User: What surface does this binder cover? The target is a coiled coil domain-containing protein from Marinobacter, possibly just one domain of it.

Target sequence: MSLKESLQHKLETQTDHWSKQVESLRAQAEEKMAKAKDEQSEAEVQREFSEKIQAVEAQIDTAKDKLNEVKDSSADQLDSLKQRIDDWLPGKN

Starting minibinder, 76 residues: MSERERVRAVLDSLFERIEAIQRDPDGDLDEAERLLREARALGRRGGFGSSSFRRKARRLERALEFIRRLRARRAA

Predicted starting complex, target first:
């Protein structure tokens, strides 16, 4: 697997993980809303989950922008781009 | 201040207002949708048709749809 293909695969894998996380957060929010017993609990669900979902979606969008950078890069650019992608991705453990 | 800088400042303000409505449990989602349409129109006129701008507008749109779903559960 080339360096370009490896970077693309990393970004696509992370995007897929975050997309599944968004779907899980949406399902959790709907479940909590159905169980909410007062207006304060409903407001907390709306605020908490809309903020969490938007934050994860912003990471997905950043990953898609980085995918475009990888696809458009020349071989000379890939080492620098790899470092920036690796630094941006969540923990390497 | 250049025309591009003025347009960017207005766009940022519109997005911030939409986000504030989304955080408000009683926020006016129709107003948020109107502001989003205004932001898209302004972005097109101002040359902000980049993928980054379009992605953010789409995220805000999806968030409004999600919040409407949550509020529909409250109304039921």
């Amino acid at each position: 697997m080339s360096l370009k293909e490896s970077l693309q695969h990393k970004l696509e894998t992370q995007t897929d993980h975050w997309s599944k996380q968004v779907e899980s957060l949406r399902a959790q929010a709907e479940e909590k809303m159905a169980k909410a017993k007062d207006e304060q609990s409903e407001a907390e669900v709306q605020r908490e989950f809309s903020e969490k979902i938007q934050a994860v979606e912003a990471q997905i969008d950043t990953a898609k922008d980085k995918l475009n950078e990888v696809k458009d890069s020349s071989a000379d650019q890939l080492d620098s781009l790899k470092q920036r992608i690796d630094d941006w991705l969540p923990g390497k453990n | 201040m250049s025309e591009r800088e003025r347009v960017r400042a207005v766009l940022d303000s519109l997005f911030e207002r939409i986000e504030a409505i989304q955080r408000d449990p009683d926020g006016d989602l129709d107003e948020a949708e109107r502001l989003l349409r205004e932001a898209r129109a302004l972005g097109r006129r101002g040359g902000f048709g980049s993928s980054s701008f379009r992605r953010k507008a789409r995220r805000l749109e999806r968030a409004l749809e999600f919040i409407r779903r949550l509020r529909a559960r409250r109304a039921a």

Reply: It covers a helical, mostly polar surface. The target's A29, M33, F49 and I53 form a nonpolar patch, with Q46 and Q54 nearby and acidic residues from E30 and E42 to D61 and D65. The binder meets it with helix 3, the end of helix 1 and the following loop. All structures and binding outcomes here are computed by a prediction model, not measured.

User: The starting design is our incumbent, the best so far. Its R55 forms a salt bridge with target D65, R69 forms one with E30, and L70 rests on A29, E30, M33 and Q46. What does R55F+R69E+L70N do?

Reply: It is predicted to impair binding severely, and no reliable pose emerges. Removing positive charge from an acidic surface and making a packing residue polar could both contribute.

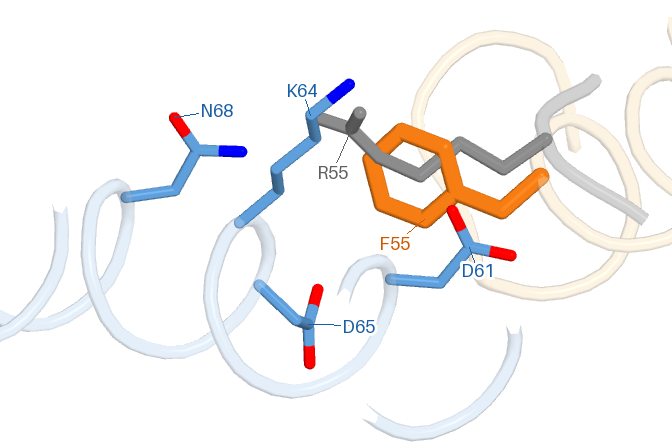
Binder R55F near target D61, K64 and D65, with the old side chain gray, the new one orange and target residues blue. Dashes in these pictures mark polar contacts in a single prediction; only those that persist from model to model count as bonds in the text.

User: The binder's D24 hydrogen-bonds through its backbone to target Q46, while R59 pairs with D61 and R74 with E42. What about D24P+R59E+R74E?

Reply: Predicted binding falls sharply, with no trustworthy placement. The glutamates would probably repel the acids that the arginines attract, and proline may distort the loop.

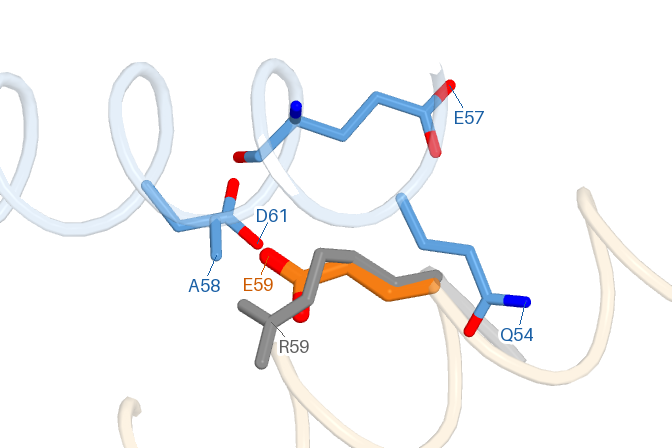
Binder R59E, overlaid on the earlier pose, near target E57, A58 and D61.

User: And S52T+F66W+L70K? Binder S52 only grazes target D65, F66 lies on R26, A29, F49 and I53, and L70 sits alongside it.

Reply: This mutant is predicted to impair binding greatly, and its position is uncertain. Extra bulk or charge may not suit the nonpolar patch, though the mutations cannot be judged separately.

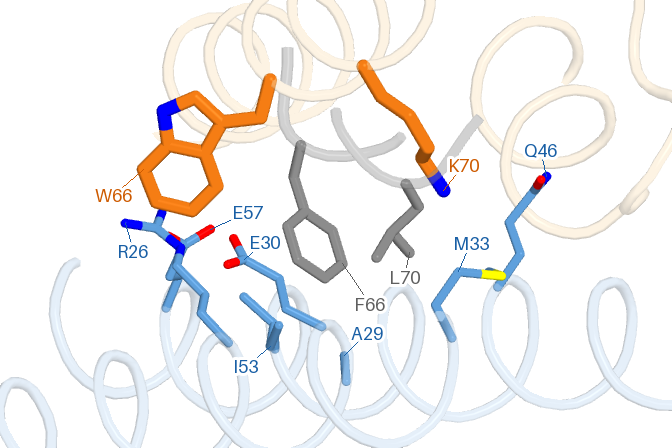
Binder F66W and L70K, overlaid on the earlier pose, near target A29, M33 and I53.

User: Binder R55 lies against target D61 and the like-charged K64, besides bridging to D65. R74 touches M33 and pairs with E42. How does R55Q+R74K fare?

Reply: It is predicted to improve binding and becomes the incumbent. Binder Q55 touches target D61 and hydrogen-bonds to D65. K74 retains the M33 and E42 contacts and adds a hydrogen bond to the A36 backbone, while F66 gains contact with target S50. Lysine may fit this site better, but the credit belongs to the pair.

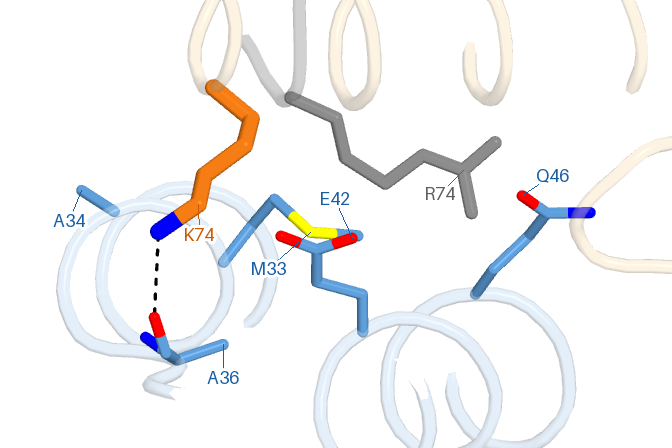
Binder R74K near target M33, A36 and E42.

User: E16A+Q55R+K74R restores both arginines, replacing the residues bonded to target D65 and A36. Binder E16 has no lasting target contact. What happens?

Reply: The model predicts a large impairment of binding. The arginines resume their original contacts, the bond to target A36 disappears, and binder A16 stays clear of the target. Undoing the previous gain is a plausible cause.

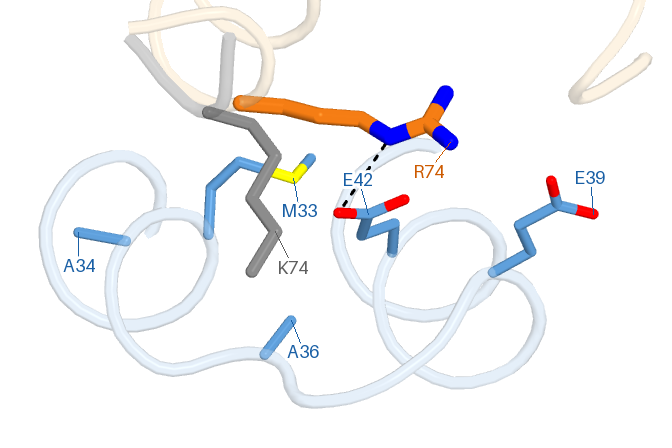
Binder K74R near target M33, A36 and E42.

User: Binder P25 rests on target A43, R59 pairs with D61, and K74 pairs with E42. What of P25L+R59H+K74Y?

Reply: Binding is predicted to suffer badly, and the model cannot settle on a complex. Histidine is mostly neutral and tyrosine uncharged, so the salt bridges would probably go.

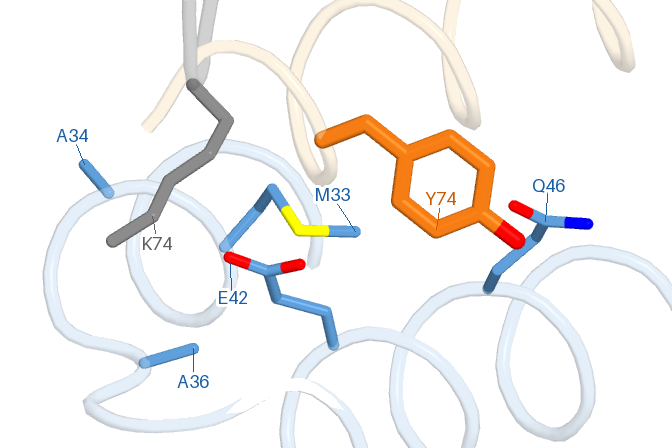
Binder K74Y, overlaid on the earlier pose, near target M33, A36 and E42.

User: What about E65R+I67V? The binder's E65 makes no persistent contact, and I67 leans on the target's Q46 and S50.

Reply: That is predicted to impair binding. Binder V67 reaches only target Q46, and R65 finds no steady partner, although R73 gains a salt bridge to target E30. The smaller valine may pack less well.

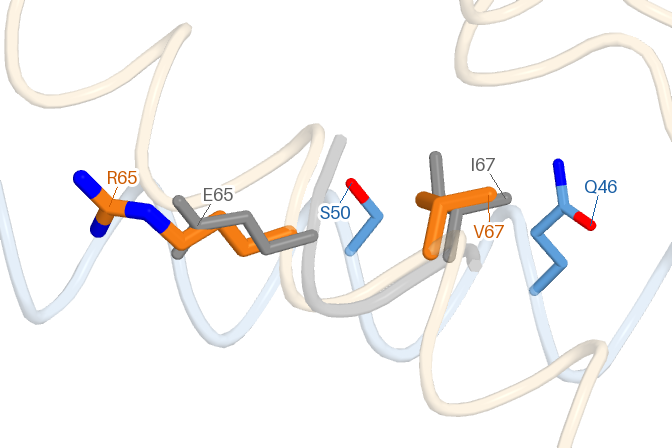
Binder I67V and E65R, with target Q46 and S50.

User: Binder R59 lies along target E57 and A58 as it bridges to D61, and L70 covers A29, E30 and M33. How about R59L+L70W?

Reply: The pair is predicted to impair binding markedly. Binder L59 touches target Q54, E57 and A58 but cannot form the salt bridge. W70 leaves A29, reaches A34 and hydrogen-bonds to E42. Elsewhere, binder Q22 loses its bond to target Q54, and D24 its bond to Q46. The added packing apparently fails to repay those polar losses.

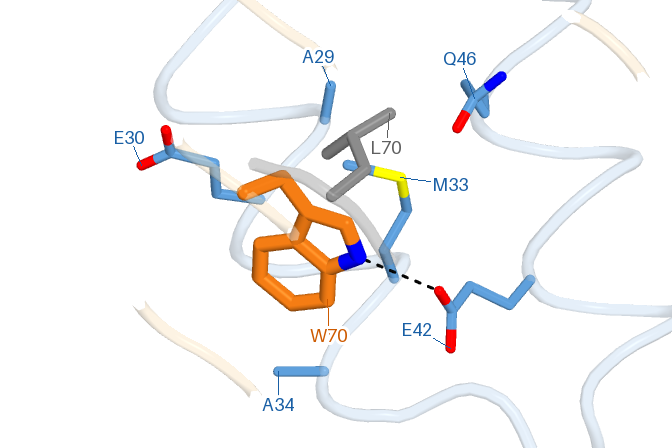
Binder L70W near target M33, A34 and E42.

User: Binder Q22 hydrogen-bonds to target Q54 and makes a backbone bond with Q46. Q55 bonds to D65, and K74 to E42 and A36. What does Q22L+Q55R+K74R give?

Reply: It is predicted to impair binding. The pose shifts, and binder L22 has only a backbone bond to target S50. R55 pairs with D65, while R74 trades its E42 salt bridge for a hydrogen bond to Q46. Leucine's side chain cannot hydrogen-bond, which may help unseat the binder.

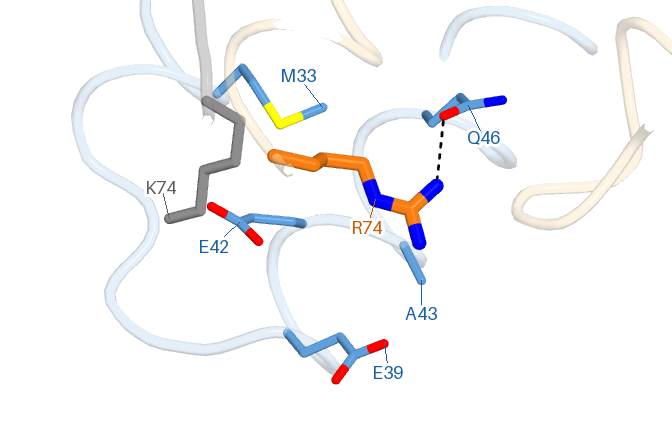
Binder K74R near target E42, A43 and Q46, with the old binder overlaid on the new pose.

User: Q22L+S50D again replaces the binder glutamine bonded to target Q54, along with a binder loop serine that has no steady contact. And the result?

Reply: Predicted binding drops steeply. Binder L22 keeps the backbone bond to target Q46 but loses Q54, and D50 stays out of contact. The missing hydrogen bond is the visible suspect, though aspartate could also affect the loop.

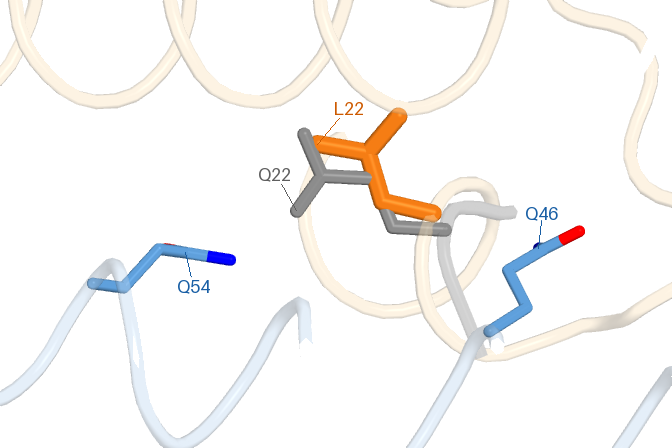
Binder Q22L near target Q46 and Q54.

User: Consider P25W+F66Y+R71Y. Binder P25 meets target A43, F66 fills the patch around A29 and I53, and R71 hydrogen-bonds to Q46.

Reply: A heavy impairment of binding is predicted, with no dependable pose. The new rings may crowd the interface, and tyrosine's hydroxyl may sit poorly in the nonpolar patch.

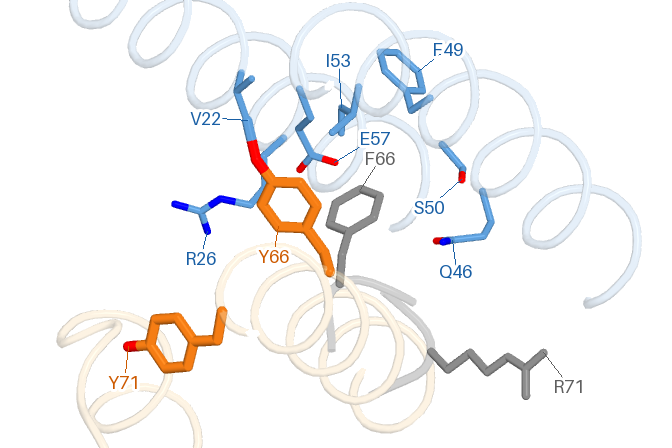
Binder F66Y and R71Y near target R26, Q46, F49 and I53.

User: What about just Q22L+Q55R, changing the binder glutamines that bond to target Q54 and D65?

Reply: This is predicted to impair binding substantially. Binder R55 bridges to target D65, and L22 makes backbone bonds to Q46 and S50 but loses Q54. Binder A63 also leaves Q54, and R62 loses a salt bridge to E57. The similar mutant that included K74R fares less badly, so arginine at 74 does not appear uniformly harmful.

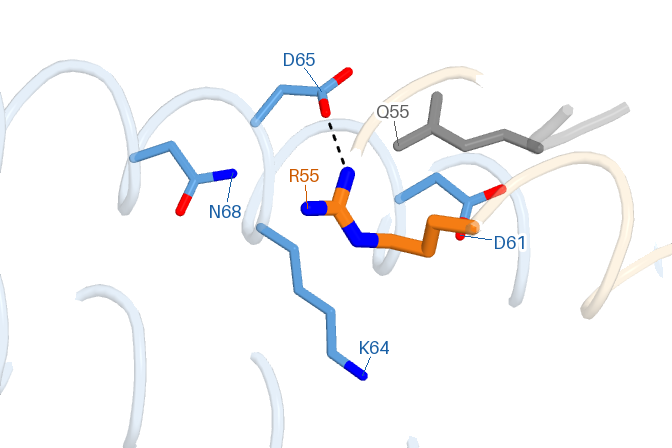
Binder Q55R near target D61, K64 and D65.

User: Binder A63 sits against target Q54, Q55 touches D61 and bonds to D65, and E16 has no regular contact. How does E16A+Q55R+A63G do?

Reply: The mutations together are predicted to improve binding, making this the incumbent, with K74 retained. Binder R55 bridges to both target D61 and D65, G63 only brushes R26, and A16 remains out of contact. On helix 1, E19 gains packing and a backbone bond with target Q54, and Q22 adds a backbone bond with S50. Removing the methyl at 63 may let Q54 settle against helix 1, but no mutant isolates that effect.

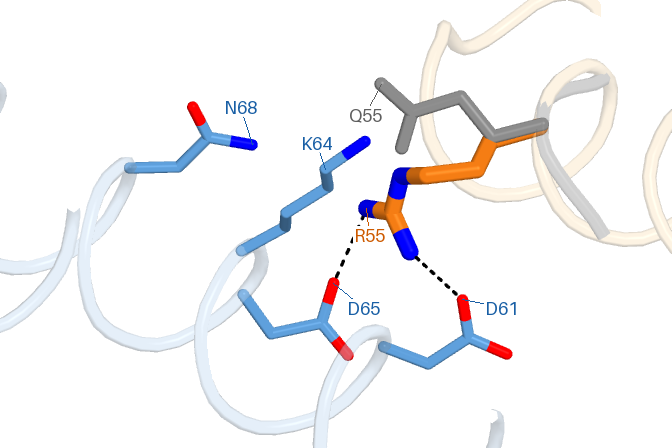
Binder Q55R near target D61, K64 and D65, with the old binder overlaid on the new pose.

User: Binder Q22 now bonds to target Q46, S50 and Q54, and K74 pairs with E42. What follows from Q22L+K74R?

Reply: Binding is predicted to weaken considerably. Binder R74 preserves the salt bridge, whereas L22 holds only target Q46. The contacts therefore point toward the loss of glutamine.

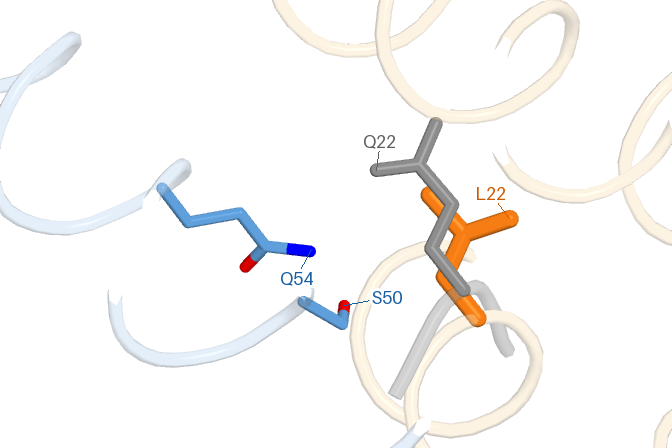
Binder Q22L near target S50 and Q54.

User: Q22L+F48M+K74R changes those same partners of target Q54 and E42, plus binder F48, a loop residue without stable target contact. What then?

Reply: It is predicted to impair binding strongly. Binder L22 again holds only target Q46, and M48 makes no steady contact. R74 touches M33 and bonds to Q46 but no longer bridges to E42. Binder E19 loses its bond to Q54, and R23 its packing on target S50 and Q54, suggesting a looser helix 1.

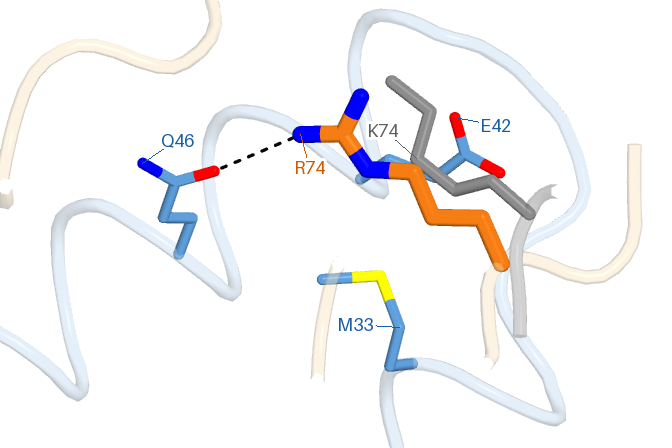
Binder K74R near target M33, E42 and Q46.

User: And Q22L+E65R, combining the binder residue bonded to target Q46, S50 and Q54 with one that has no consistent contact?

Reply: The prediction is much weaker binding. Binder L22 retains only target Q46, R65 has no steady partner, and both E19 and R23 lose their bonds to Q54. A salt bridge gained between binder R62 and target E57 evidently does not compensate. Q22 seems to support its neighbors' contacts as well as its own.

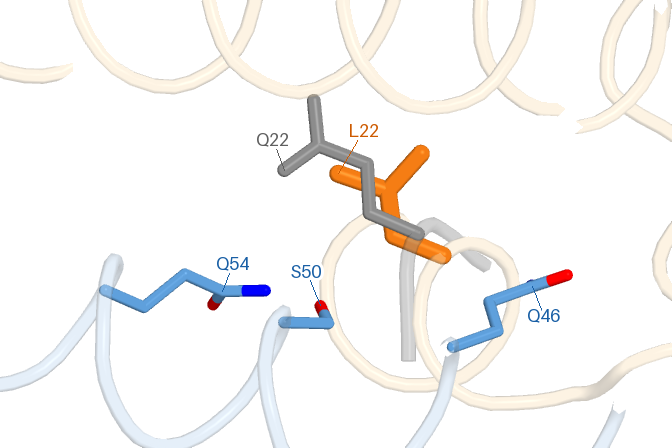
Binder Q22L near target Q46, S50 and Q54.

User: Binder F66 rests on target R26, A29 and I53, I67 touches Q46, and R71 hydrogen-bonds to it. What about F66M+I67T+R71L?

Reply: That is predicted to impair binding drastically, leaving no credible pose. Losing the aromatic ring and changing the residues around target Q46 probably removes too much support at once.

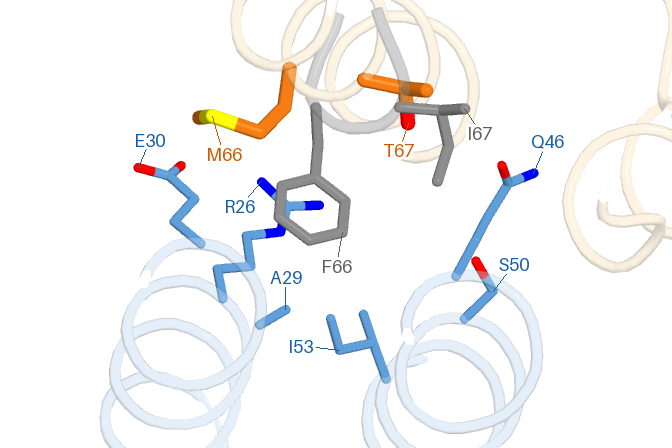
Binder F66M and I67T, overlaid on the earlier pose, near target A29, Q46 and I53.

User: Which design comes out best overall?

Reply: The incumbent from E16A+Q55R+A63G. With position 55 back to arginine, it differs from the start by E16A+A63G+R74K. Its predicted binding is far better than the starting design's, and its interface is modelled with confidence.

Final sequence: MSERERVRAVLDSLFARIEAIQRDPDGDLDEAERLLREARALGRRGGFGSSSFRRKARRLERGLEFIRRLRARKAA

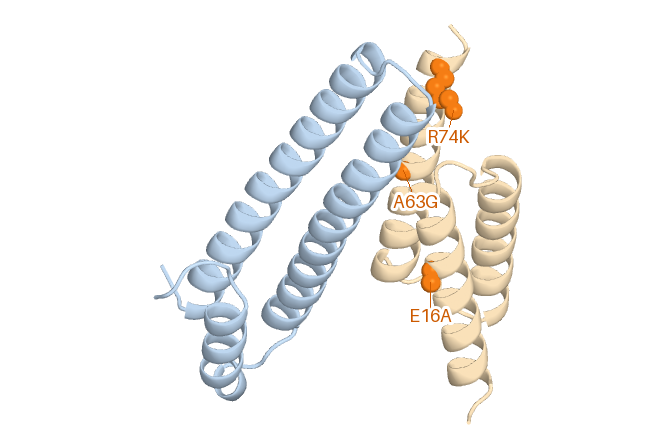
The whole final complex, with the target pale blue, the binder pale orange and side chains that differ from the start as orange spheres.

User: So what does this target want from a binder?

Reply: The predictions favor a nonpolar center, with binder F66 and L70 on the target's A29, M33 and I53. Beside it they favor I67 and hydrogen-bonding R71 at target Q46, and P25 against A43. Helix 1 needs polar partners for target Q54, notably binder Q22, helped by E19 and R23.

They also favor positive side chains facing the target's acids: binder R55 at D61 and D65, R59 at E57 and D61, R69 at E30, and K74 at E42. Glutamine can also serve at 55, and glycine at 63 accompanies the best arrangement.

The predictions argue against leucine at binder position 22, against replacing F66 or L70, and against neutral or acidic residues at 59 and 74. Since every mutant combines mutations, these preferences are inferences from recurring patterns.